# Reading a Designed Interface: a Three-Helix Minibinder on a DUF1836 Domain

## The target and its site

The target was a DUF1836 domain-containing protein from an unclassified Lactobacillus; the DUF label marks a domain of unknown function. Everything below, structures and binding effects alike, was computed, and nothing was measured.

Target sequence: MSLPTWDELPNFDLYMDQIVTVVNDSTNPWGGEITSSMVNNYVKHKLLDSPQKKKYNRVHVAQLIFINLMKEIFSLDEIISLKEQFLVDSKIEDRYNGFIKIFNEQLVNSSDDVNDNLSDIFGQLSSVLIAKRQIKNLLQEPDLDS

The site was a largely greasy surface built from several helices. Phe66, Met70, Ile73, Phe74, Leu82 and Phe86 formed one stretch, and Phe99, Ile102 and Phe103 another. Charged residues lay around them: Glu78, Asp94, Arg95, Asp112 and Asp116.

The binder was a 74-residue minibinder with three helices.

Starting binder sequence: MKKKKVTKKELIEVAAKAVKSGELPVSPETTAREARRALYKAIRKKYGEPEPTLEFRILVKALVMMAFFFPGPS

Folding the sequences together gives this model.
């Protein structure tokens, strides 16, 4: 279970419903769910590049994967602040792949003795989200709730 | 030795400065463990021994990942 690298991302344009699906599937089980409202809000706050003629591309997918994961730990304002402090014109491919490499290393090598409490930050959030889904499935089919 | 409760805002600022100064390496060869150790050193340098709460440990890992997505000029 790992996040897709840049080369594994869709290399064709997507409409809103498609990019929401792709990002939610790609960040499962670690991210929460994003919605079209949230995507629009991220564009408004300049965390996500504006689409062109309602189409989103690989850059937008990379940005949304990053946002979906980090919003579980940082507020939107904190993410904006970090972006503003580092306003450096660099290739999104390299930034995304660096982020993915570190995320995957922290997942796989959680026993890498980093004095973490079971795993990294996303491991902990992920475990809670996975556990919630597993409990729902086990208590299943009474449809106990969300 | 006094332990400091380092705030989230302070951690964000230390991480940003550490990336810009090269104290926190963000090259393709840098491992997650190396990056976390380097960030911890930068925090210690500025604030002394930090209080190692669960929140602190989570934030260090998150900031390392954030640093690779928002690197300063390399």
């Amino acid at each position: 279970m790992s996040l897709p690298t840049w080369d594994e991302l869709p290399n064709f344009d997507l409409y809103m419903d498609q990019i929401v699906t792709v990002v939610n599937d790609s960040t499962n089980p670690w991210g929460g769910e994003i919605t079209s409202s949230m995507v629009n809000n991220y564009v408004k706050h300049k965390l996500l590049d504006s689409p062109q003629k309602k189409k989103y591309n690989r850059v937008h997918v990379a940005q949304l994967i990053f946002i979906n994961l980090m919003k579980e730990i940082f507020s939107l304002d904190e993410i904006i602040s970090l972006k503003e402090q580092f306003l450096v014109d660099s290739k999104i491919e390299d930034r995304y792949n660096g982020f993915i490499k570190i995320f995957n290393e922290q997942l796989v090598n959680s026993s890498d003795d980093v004095n973490d409490n079971l795993s990294d930050i996303f491991g902990q959030l992920s475990s809670v989200l996975i556990a919630k889904r597993q409990i729902k499935n086990l208590l299943q089919e009474p449809d106990l709730d969300s | 030795m006094k332990k400091k409760k380092v705030t989230k805002k302070e951690l964000i600022e230390v991480a940003a400065k550490a990336v810009k100064s090269g104290e926190l390496p963000v090259s393709p060869e840098t491992t997650a463990r190396e990056a976390r150790r380097a960030l911890y050193k930068a925090i210690r340098k500025k604030y002394g021994e930090p209080e190692p709460t669960l929140e602190f440990r989570i934030l260090v890992k998150a900031l390392v990942m954030m640093a690779f997505f928002f690197p300063g000029p390399s």

In its model, helix 3 supplied most of the nonpolar contact, through Leu63, Met65, Met66, Phe68, Phe69 and Phe70. Helix 1 added Ile12, Ala16 and Val19 near target residues Phe74, Leu82 and Phe86, while helix 2 contributed Arg33 and Arg36. This design was the first incumbent. Each mutant below was compared with the incumbent of its moment and replaced it only if predicted to bind better.

## F69L

Following F69L, the binder–target complex was predicted to show severely impaired binding, so the incumbent stayed. Phe69, on helix 3, had nestled among target residues Phe66, Ile92, Arg95, Tyr96 and Phe99, and its backbone hydrogen-bonded to Arg95. The mutant's model gave no trustworthy placement. Leucine is nonpolar but smaller and not aromatic, which probably left this largely aromatic pocket poorly filled.

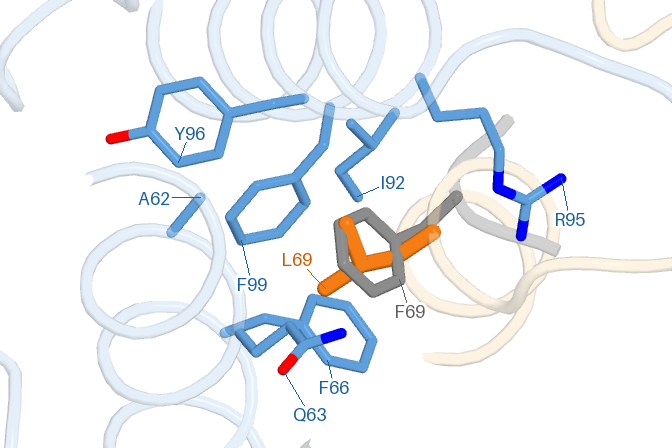
F69L in close-up, with the old side chain in gray, the new one in orange and target residues including Phe66, Arg95, Tyr96 and Phe99 in blue. In every panel, a dashed line is a polar contact in that particular model; a bond that most other predictions lack is treated as absent in the text.

## L63I + F70L

L63I + F70L was a large predicted loss for binding, and the incumbent stayed. Both residues sat on helix 3: Leu63 against the target's Phe74 and Leu82, Phe70 against Phe66, Leu82, Lys83 and Phe86. No reliable pose emerged for the double mutant. Both substitutions kept a nonpolar side chain, and the pair cannot show which one did the harm.

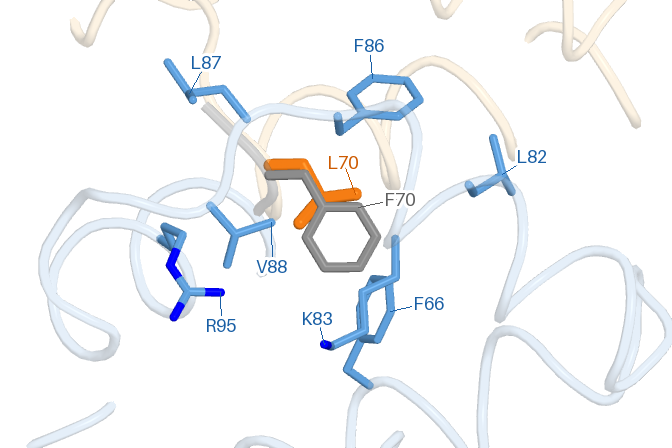
F70L in close-up, with target residues Phe66, Leu82, Lys83 and Phe86 among those drawn.

## R33K

After R33K, the binder was predicted to bind more loosely, by a clear but not drastic margin; the incumbent stayed. Arg33, on helix 2, had formed a salt bridge with the target's Asp112. Lys33 carried the same charge yet held no steady contact, and Phe70 also lost Leu82. Arginine's larger, flatter charged group may simply have suited Asp112 better.

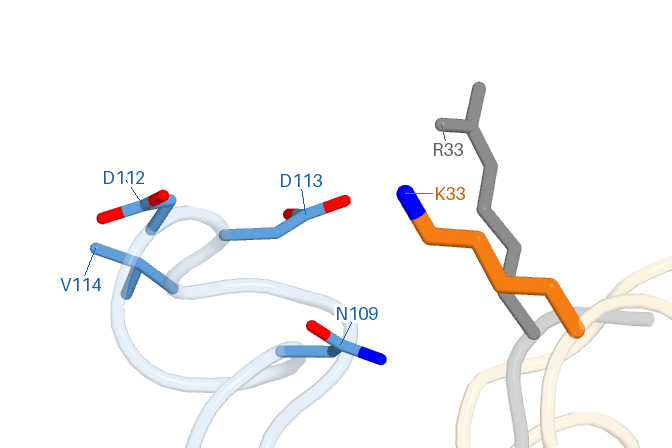
R33K in close-up, with target residues Asp112 and Asp113 among those drawn.

## M65K

The predicted outcome of M65K was a large loss of binding to the target, leaving the incumbent in place. Met65, on helix 3, had been surrounded by the target's Phe99, Ile102, Phe103 and Phe122. The mutant's pose could not be trusted. A likely reason is charge: lysine would have brought a positive group into a wholly nonpolar neighborhood.

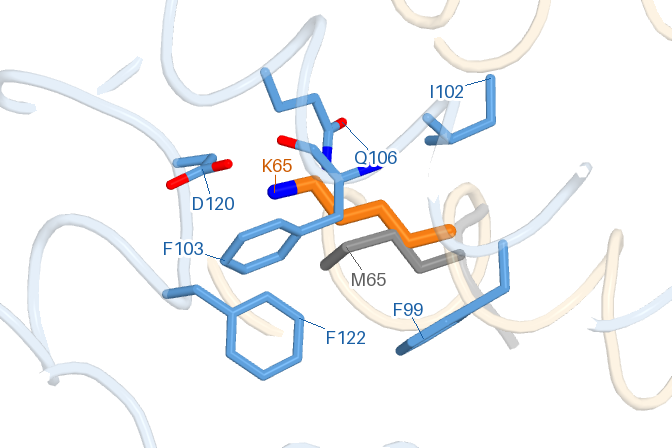
M65K in close-up, laid onto the earlier design's pose, with target residues Phe99, Ile102, Phe103 and Phe122 among those drawn.

## K20L + K61R

Applied to the incumbent, K20L + K61R was predicted to disfavor binding strongly, and it was not kept. The Lys20 side chain, on helix 1, had hydrogen-bonded to the backbone of the target's Gln85. Lys61, on helix 3, had touched Gln106 and paired with Asp116. The model did not place the mutant dependably. Leucine cannot replace lysine's hydrogen bond, which may have mattered, though K61R could equally have contributed.

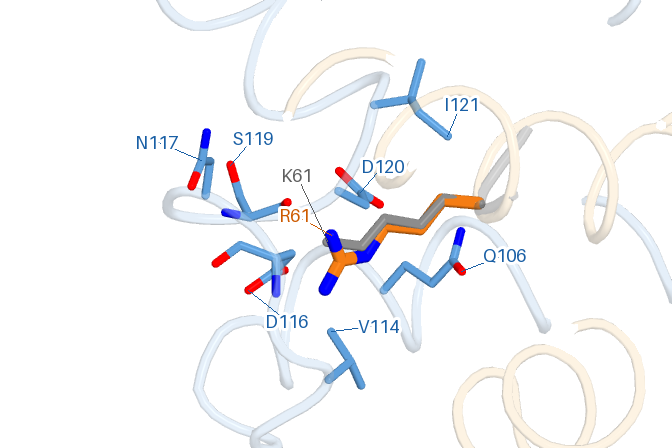
K61R in close-up, laid onto the earlier design's pose, with target residues Gln106 and Asp116 among those drawn.

## L54H + F70L

Following L54H + F70L, the complex was predicted to show severely impaired binding; the incumbent stayed. Leu54, near the start of helix 3, had made no steady contact with the target, whereas Phe70 had packed against Phe66, Leu82, Lys83 and Phe86. Again the pose was unreliable. Lost aromatic surface at position 70 is one possible cause, but the polar histidine at 54 is another.

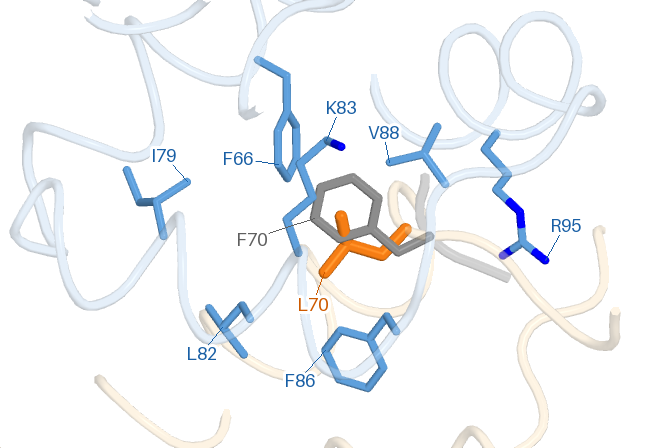
F70L in close-up, from the mutant that also carried L54H, with target residues Phe66, Leu82 and Phe86 among those drawn.

## A16M

A16M was a clear predicted gain for binding, and the mutant became the new incumbent. On helix 1, Ala16 had touched the target's Gln85 and Phe86; Met16 kept both and added Leu82. Elsewhere, the model lost the Arg33–Asp112 salt bridge and the contact between Leu63 and Leu82. The longer nonpolar side chain probably covered more greasy surface, enough to outweigh those losses.

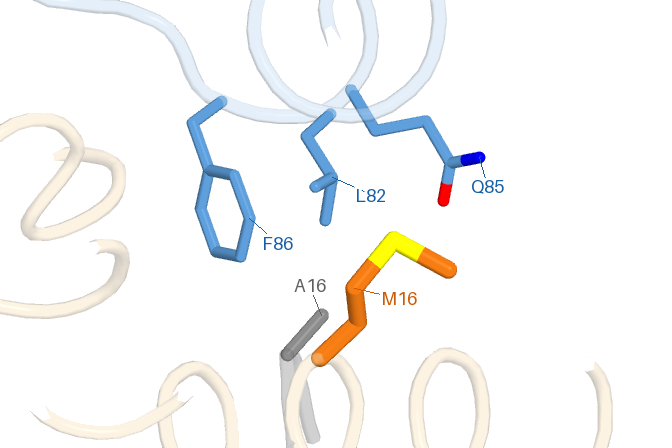
A16M in close-up, with target residues Leu82, Gln85 and Phe86.

## G72Y

After G72Y, the binder was predicted to bind far more loosely, so the Met16 design remained the incumbent. Gly72 lay in the loop after helix 3 and only grazed the target's Phe86. With tyrosine there, no confident placement was found. The contacts do not reveal why.

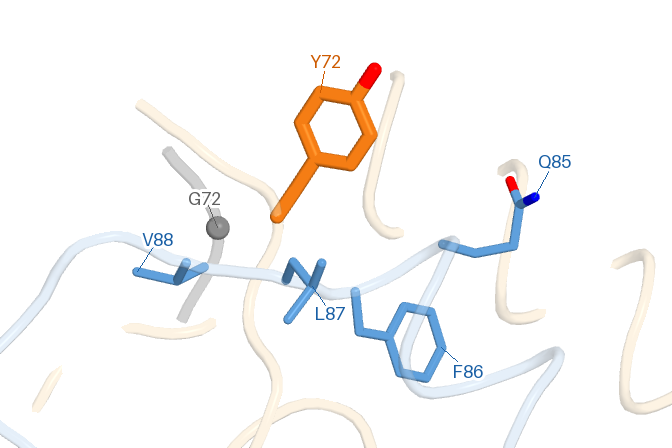
G72Y in close-up, with target residues Gln85, Phe86, Leu87 and Val88.

## F69V

The predicted outcome of F69V was a large loss of binding to the target, and the incumbent stayed. The substitution fell on the helix 3 phenylalanine held among Phe66, Ile92, Arg95, Tyr96 and Phe99. The mutant's pose was too uncertain to interpret. Valine, like leucine in the earlier mutant, is smaller and lacks a ring, so the same explanation is reasonable: too little side chain for the pocket.

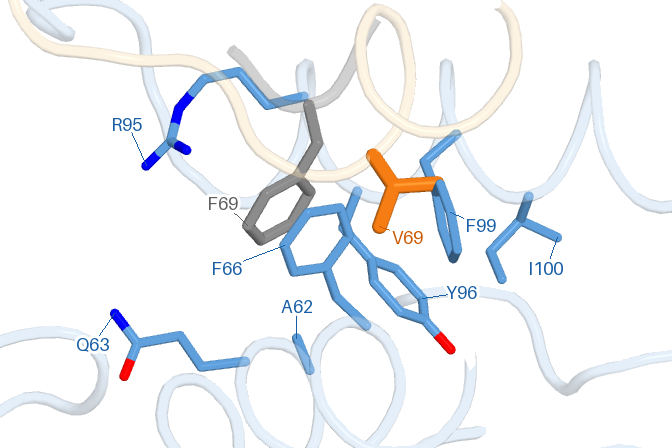
F69V in close-up, laid onto the earlier design's pose, with target residues Phe66, Arg95, Tyr96 and Phe99 among those drawn.

## L54P + M65P

Applied to the incumbent, L54P + M65P was predicted to disfavor binding strongly; nothing was carried forward. Leu54 had no steady target contact, while Met65 packed against Phe99, Ile102, Phe103 and Phe122. The model lost its confident pose. Proline usually disrupts a helix when placed inside one, and both substitutions fell in helix 3, which carried much of the interface. Their separate effects are unknown.

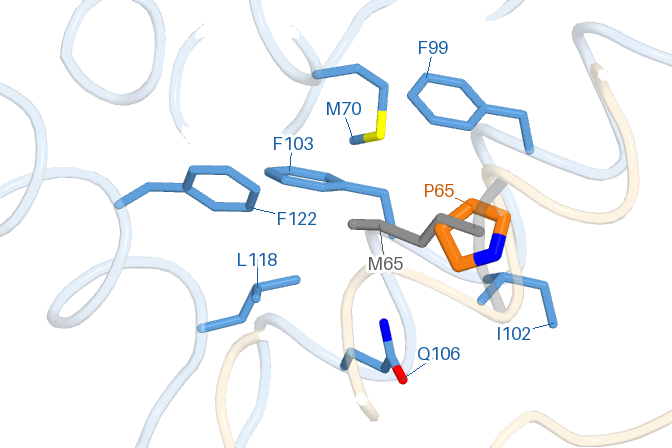
M65P in close-up, laid onto the earlier design's pose, with target residues Phe99, Ile102, Phe103 and Phe122 among those drawn.

## T31R + F68D

Following T31R + F68D, the complex was predicted to show severely impaired binding, and the incumbent stayed. Thr31, in the loop before helix 2, had lightly brushed the target's Lys101, Ile102 and Glu105. Phe68, on helix 3, had packed on Gly98 and Ile102. No dependable pose remained. Replacing a large aromatic ring with a small, negatively charged side chain is a plausible cause, though T31R was not tried separately.

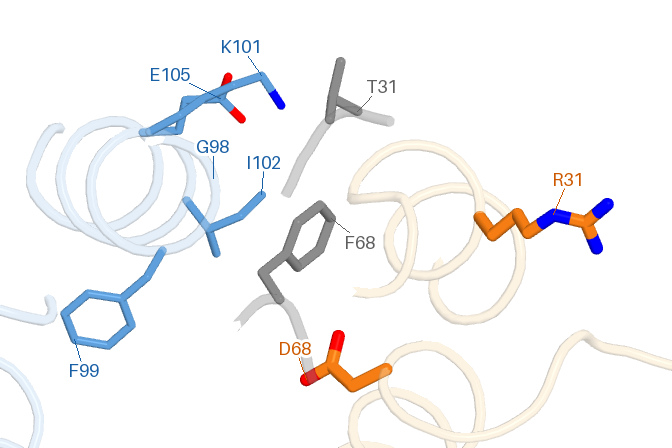
T31R and F68D in close-up, laid onto the earlier design's pose, with target residues Gly98, Lys101, Ile102 and Glu105 among those drawn.

## M16S + V19L

M16S + V19L was a clear predicted loss for binding, so the incumbent kept Met16 and Val19. Ser16 gained a hydrogen bond to the target's Gln85 and still touched Phe86, but lost Leu82. Leu19 packed on Phe86 just as Val19 had. Phe69's backbone hydrogen bond to Arg95 also disappeared. The shorter, polar serine probably covered the nonpolar surface less well, although the pair leaves V19L's share open.

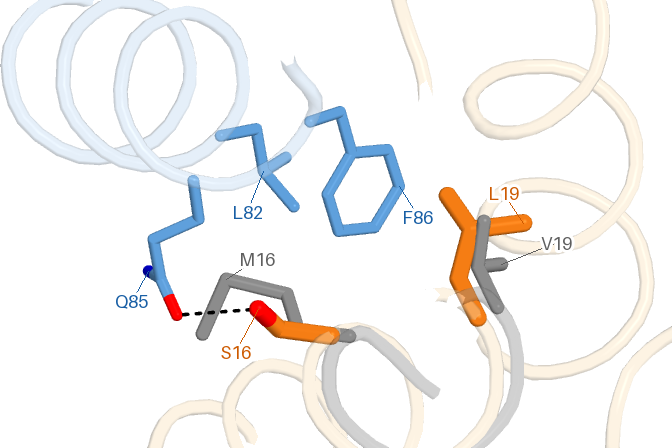
M16S and V19L in close-up, with target residues Leu82, Gln85 and Phe86.

## G72Q

After G72Q, the binder was predicted to bind more loosely, by a clear margin, and the incumbent stayed. Gly72 had grazed the target's Phe86; Gln72 grazed Gln85 instead. So slight a change in contact does not explain the loss.

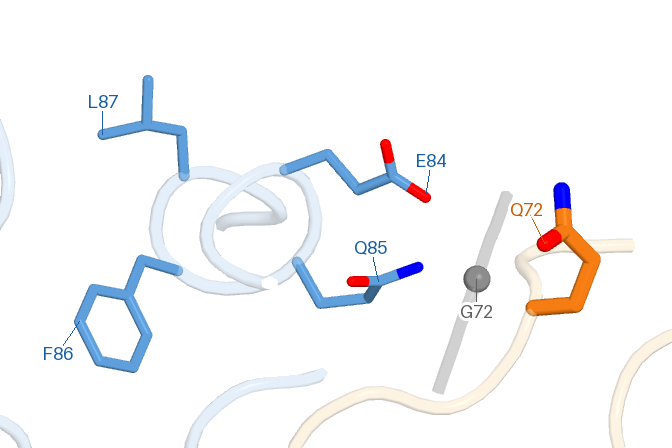
G72Q in close-up, with target residues Gln85 and Phe86 among those drawn.

## P71F + G72Y

The predicted outcome of P71F + G72Y was a clear gain in binding to the target, and the double mutant became the incumbent. Pro71, at the end of helix 3, had touched Arg95; Phe71 packed on Phe86 and Val88 instead. Tyr72 lay against Asp94, Arg95 and Gly98, and its backbone hydrogen-bonded to Ser90. Nearby, Phe70 gained Leu87 and a backbone-to-backbone hydrogen bond with Val88, and Met66 gained Ile79, while Phe69 lost its packing on Arg95. The added aromatic surface probably helped. Since G72Y alone had been predicted to do badly, tyrosine was not sufficient by itself; P71F alone was not tried.

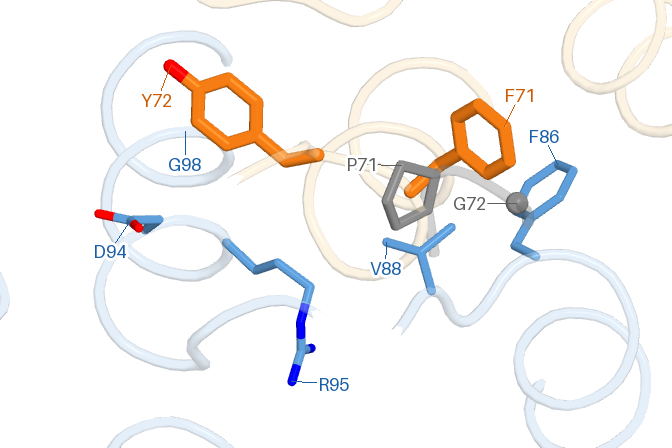
P71F and G72Y in close-up, with the old binder laid onto the new pose and target residues Phe86, Val88, Asp94, Arg95 and Gly98.

## I12L + T31K

Applied to the incumbent, I12L + T31K was predicted to disfavor binding strongly, and it was dropped. Ile12, on helix 1, had packed on the target's Phe74, Glu78 and Leu82, and Thr31 had barely met Lys101, Ile102 and Glu105. The mutant had no reliable pose. Leucine closely resembles isoleucine in size and polarity, and the contacts do not show which substitution was responsible.

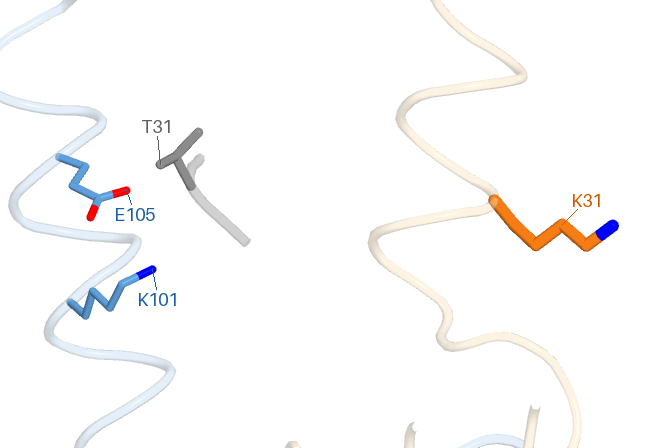
T31K in close-up, laid onto the earlier design's pose, with target residues Lys101 and Glu105.

## K61F + Y72H

Following K61F + Y72H, the complex was predicted to show severely impaired binding; the incumbent stayed. Phe61 gained Ile102 and Phe103 but lost Ile121 and a backbone hydrogen bond to Gln106. His72 kept its backbone bond to Ser90 and its packing on Arg95, but lost Asp94 and Gly98. Ser74 lost its hydrogen bonds to Asp94 and the Lys91 backbone. A few contacts appeared elsewhere, so more greasy contact at 61 evidently did not compensate. Histidine's smaller ring may have anchored the loop less well, but the two effects cannot be separated.

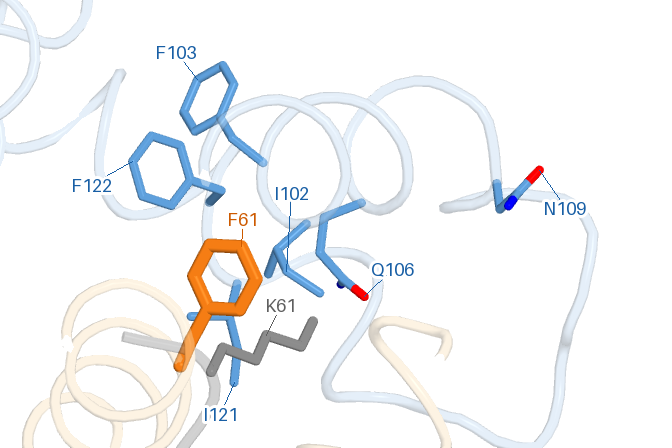
K61F in close-up, with target residues Ile102, Phe103, Gln106 and Ile121 among those drawn.

## R37N + F70L

R37N + F70L was a clear predicted gain for binding, and this mutant became the incumbent. Position 37, on helix 2, had no steady target contact before or after. Leu70 gave up Phe66 and Phe86 but kept Leu82, Lys83, Leu87 and the backbone bond with Val88. Lys20 gained Phe86, while Ile12, Met16 and Val19 each lost a contact. The contacts do not account for the gain, nor can it be assigned to either substitution.

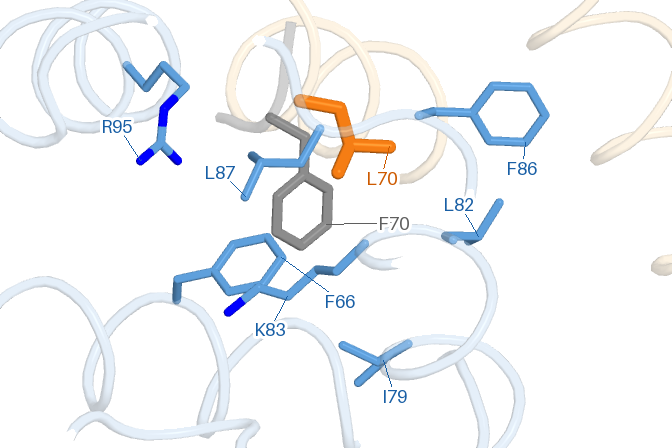
F70L in close-up, from the mutant that also carried R37N, with target residues Phe66, Leu82, Lys83, Phe86 and Leu87 among those drawn.

## R57Q + F68M

After R57Q + F68M, the binder was predicted to bind far more loosely, and the incumbent stayed. Met68 still packed on Gly98 and Ile102, as Phe68 had. Gln57, however, lost the helix 3 salt bridge to Asp116, and Ile58, Met65 and Ser74 each lost a contact. Uncharged glutamine cannot form that salt bridge, which may explain part of the loss; the cost of F68M remains unclear.

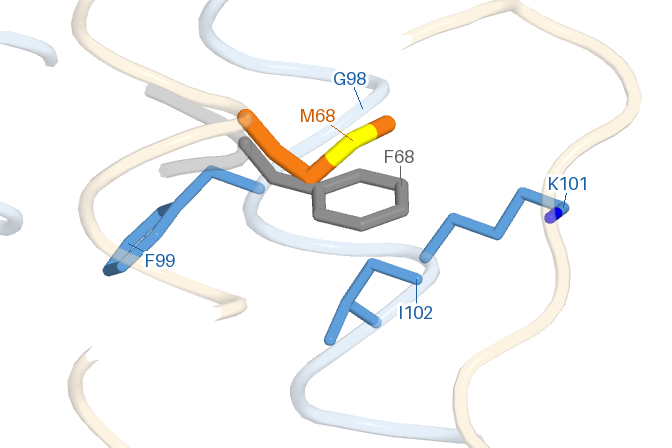
F68M in close-up, with target residues Gly98, Phe99, Lys101 and Ile102.

## F69V beside Leu70

The predicted outcome of F69V in this newer background was again a large loss of binding to the target, so the incumbent stood. This time the modelled contacts were readable: Val69 kept Phe66 and Phe99 but lost Ile92, Tyr96 and the backbone hydrogen bond to Arg95. The smaller side chain probably reached too little of the pocket.

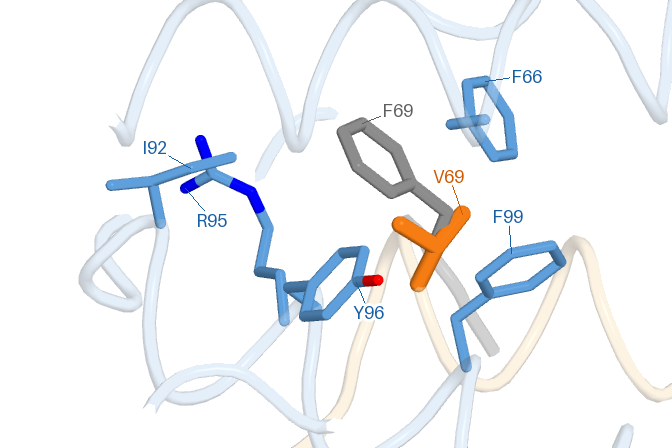
F69V in close-up, with target residues Phe66, Ile92, Arg95, Tyr96 and Phe99.

## The final design

The best design overall was the R37N + F70L mutant, which also carried A16M, P71F and G72Y. It was predicted to bind far better than the starting design.

Final binder sequence: MKKKKVTKKELIEVAMKAVKSGELPVSPETTAREARNALYKAIRKKYGEPEPTLEFRILVKALVMMAFFLFYPS

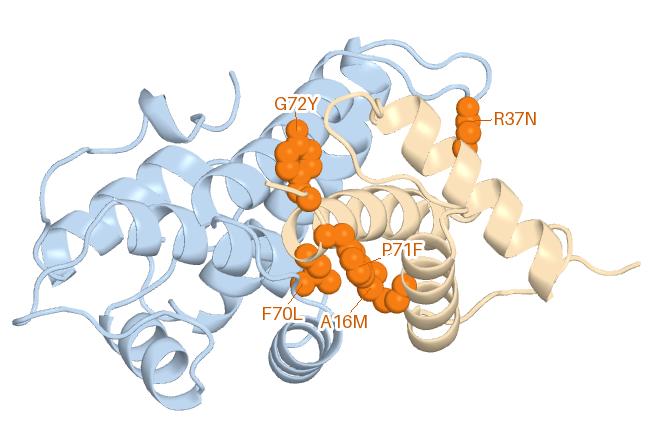
The whole final complex, with the target in pale blue, the binder in pale orange and the side chains that differ from the start shown as orange spheres.

## What this target wants from a binder

The predictions favor a nonpolar helix 3 with a phenylalanine at position 69. Leucine and valine were both predicted to do badly there, valine in two backgrounds, which makes this the clearest lesson. Position 65 favors an uncharged, nonpolar side chain such as methionine, facing Phe99, Ile102 and Phe103. Phe68 also looks worth keeping, though its replacements were always tried alongside other changes.

On helix 1, position 16 favors a long nonpolar side chain that reaches Leu82 and Phe86. On helix 2, position 33 favors arginine over lysine near Asp112.

At the end of helix 3, Phe71 and Tyr72 are favored together; tyrosine or glutamine at 72 beside Pro71 was not. Position 70 depends on context: leucine appeared in two poor mutants and one good one, each time with another substitution.

Lysine at 61 and arginine at 57, both near Asp116, are prudent to retain, although their changes were never isolated. The predictions advise against charge in the greasy center, proline within helix 3, and trimming Phe69.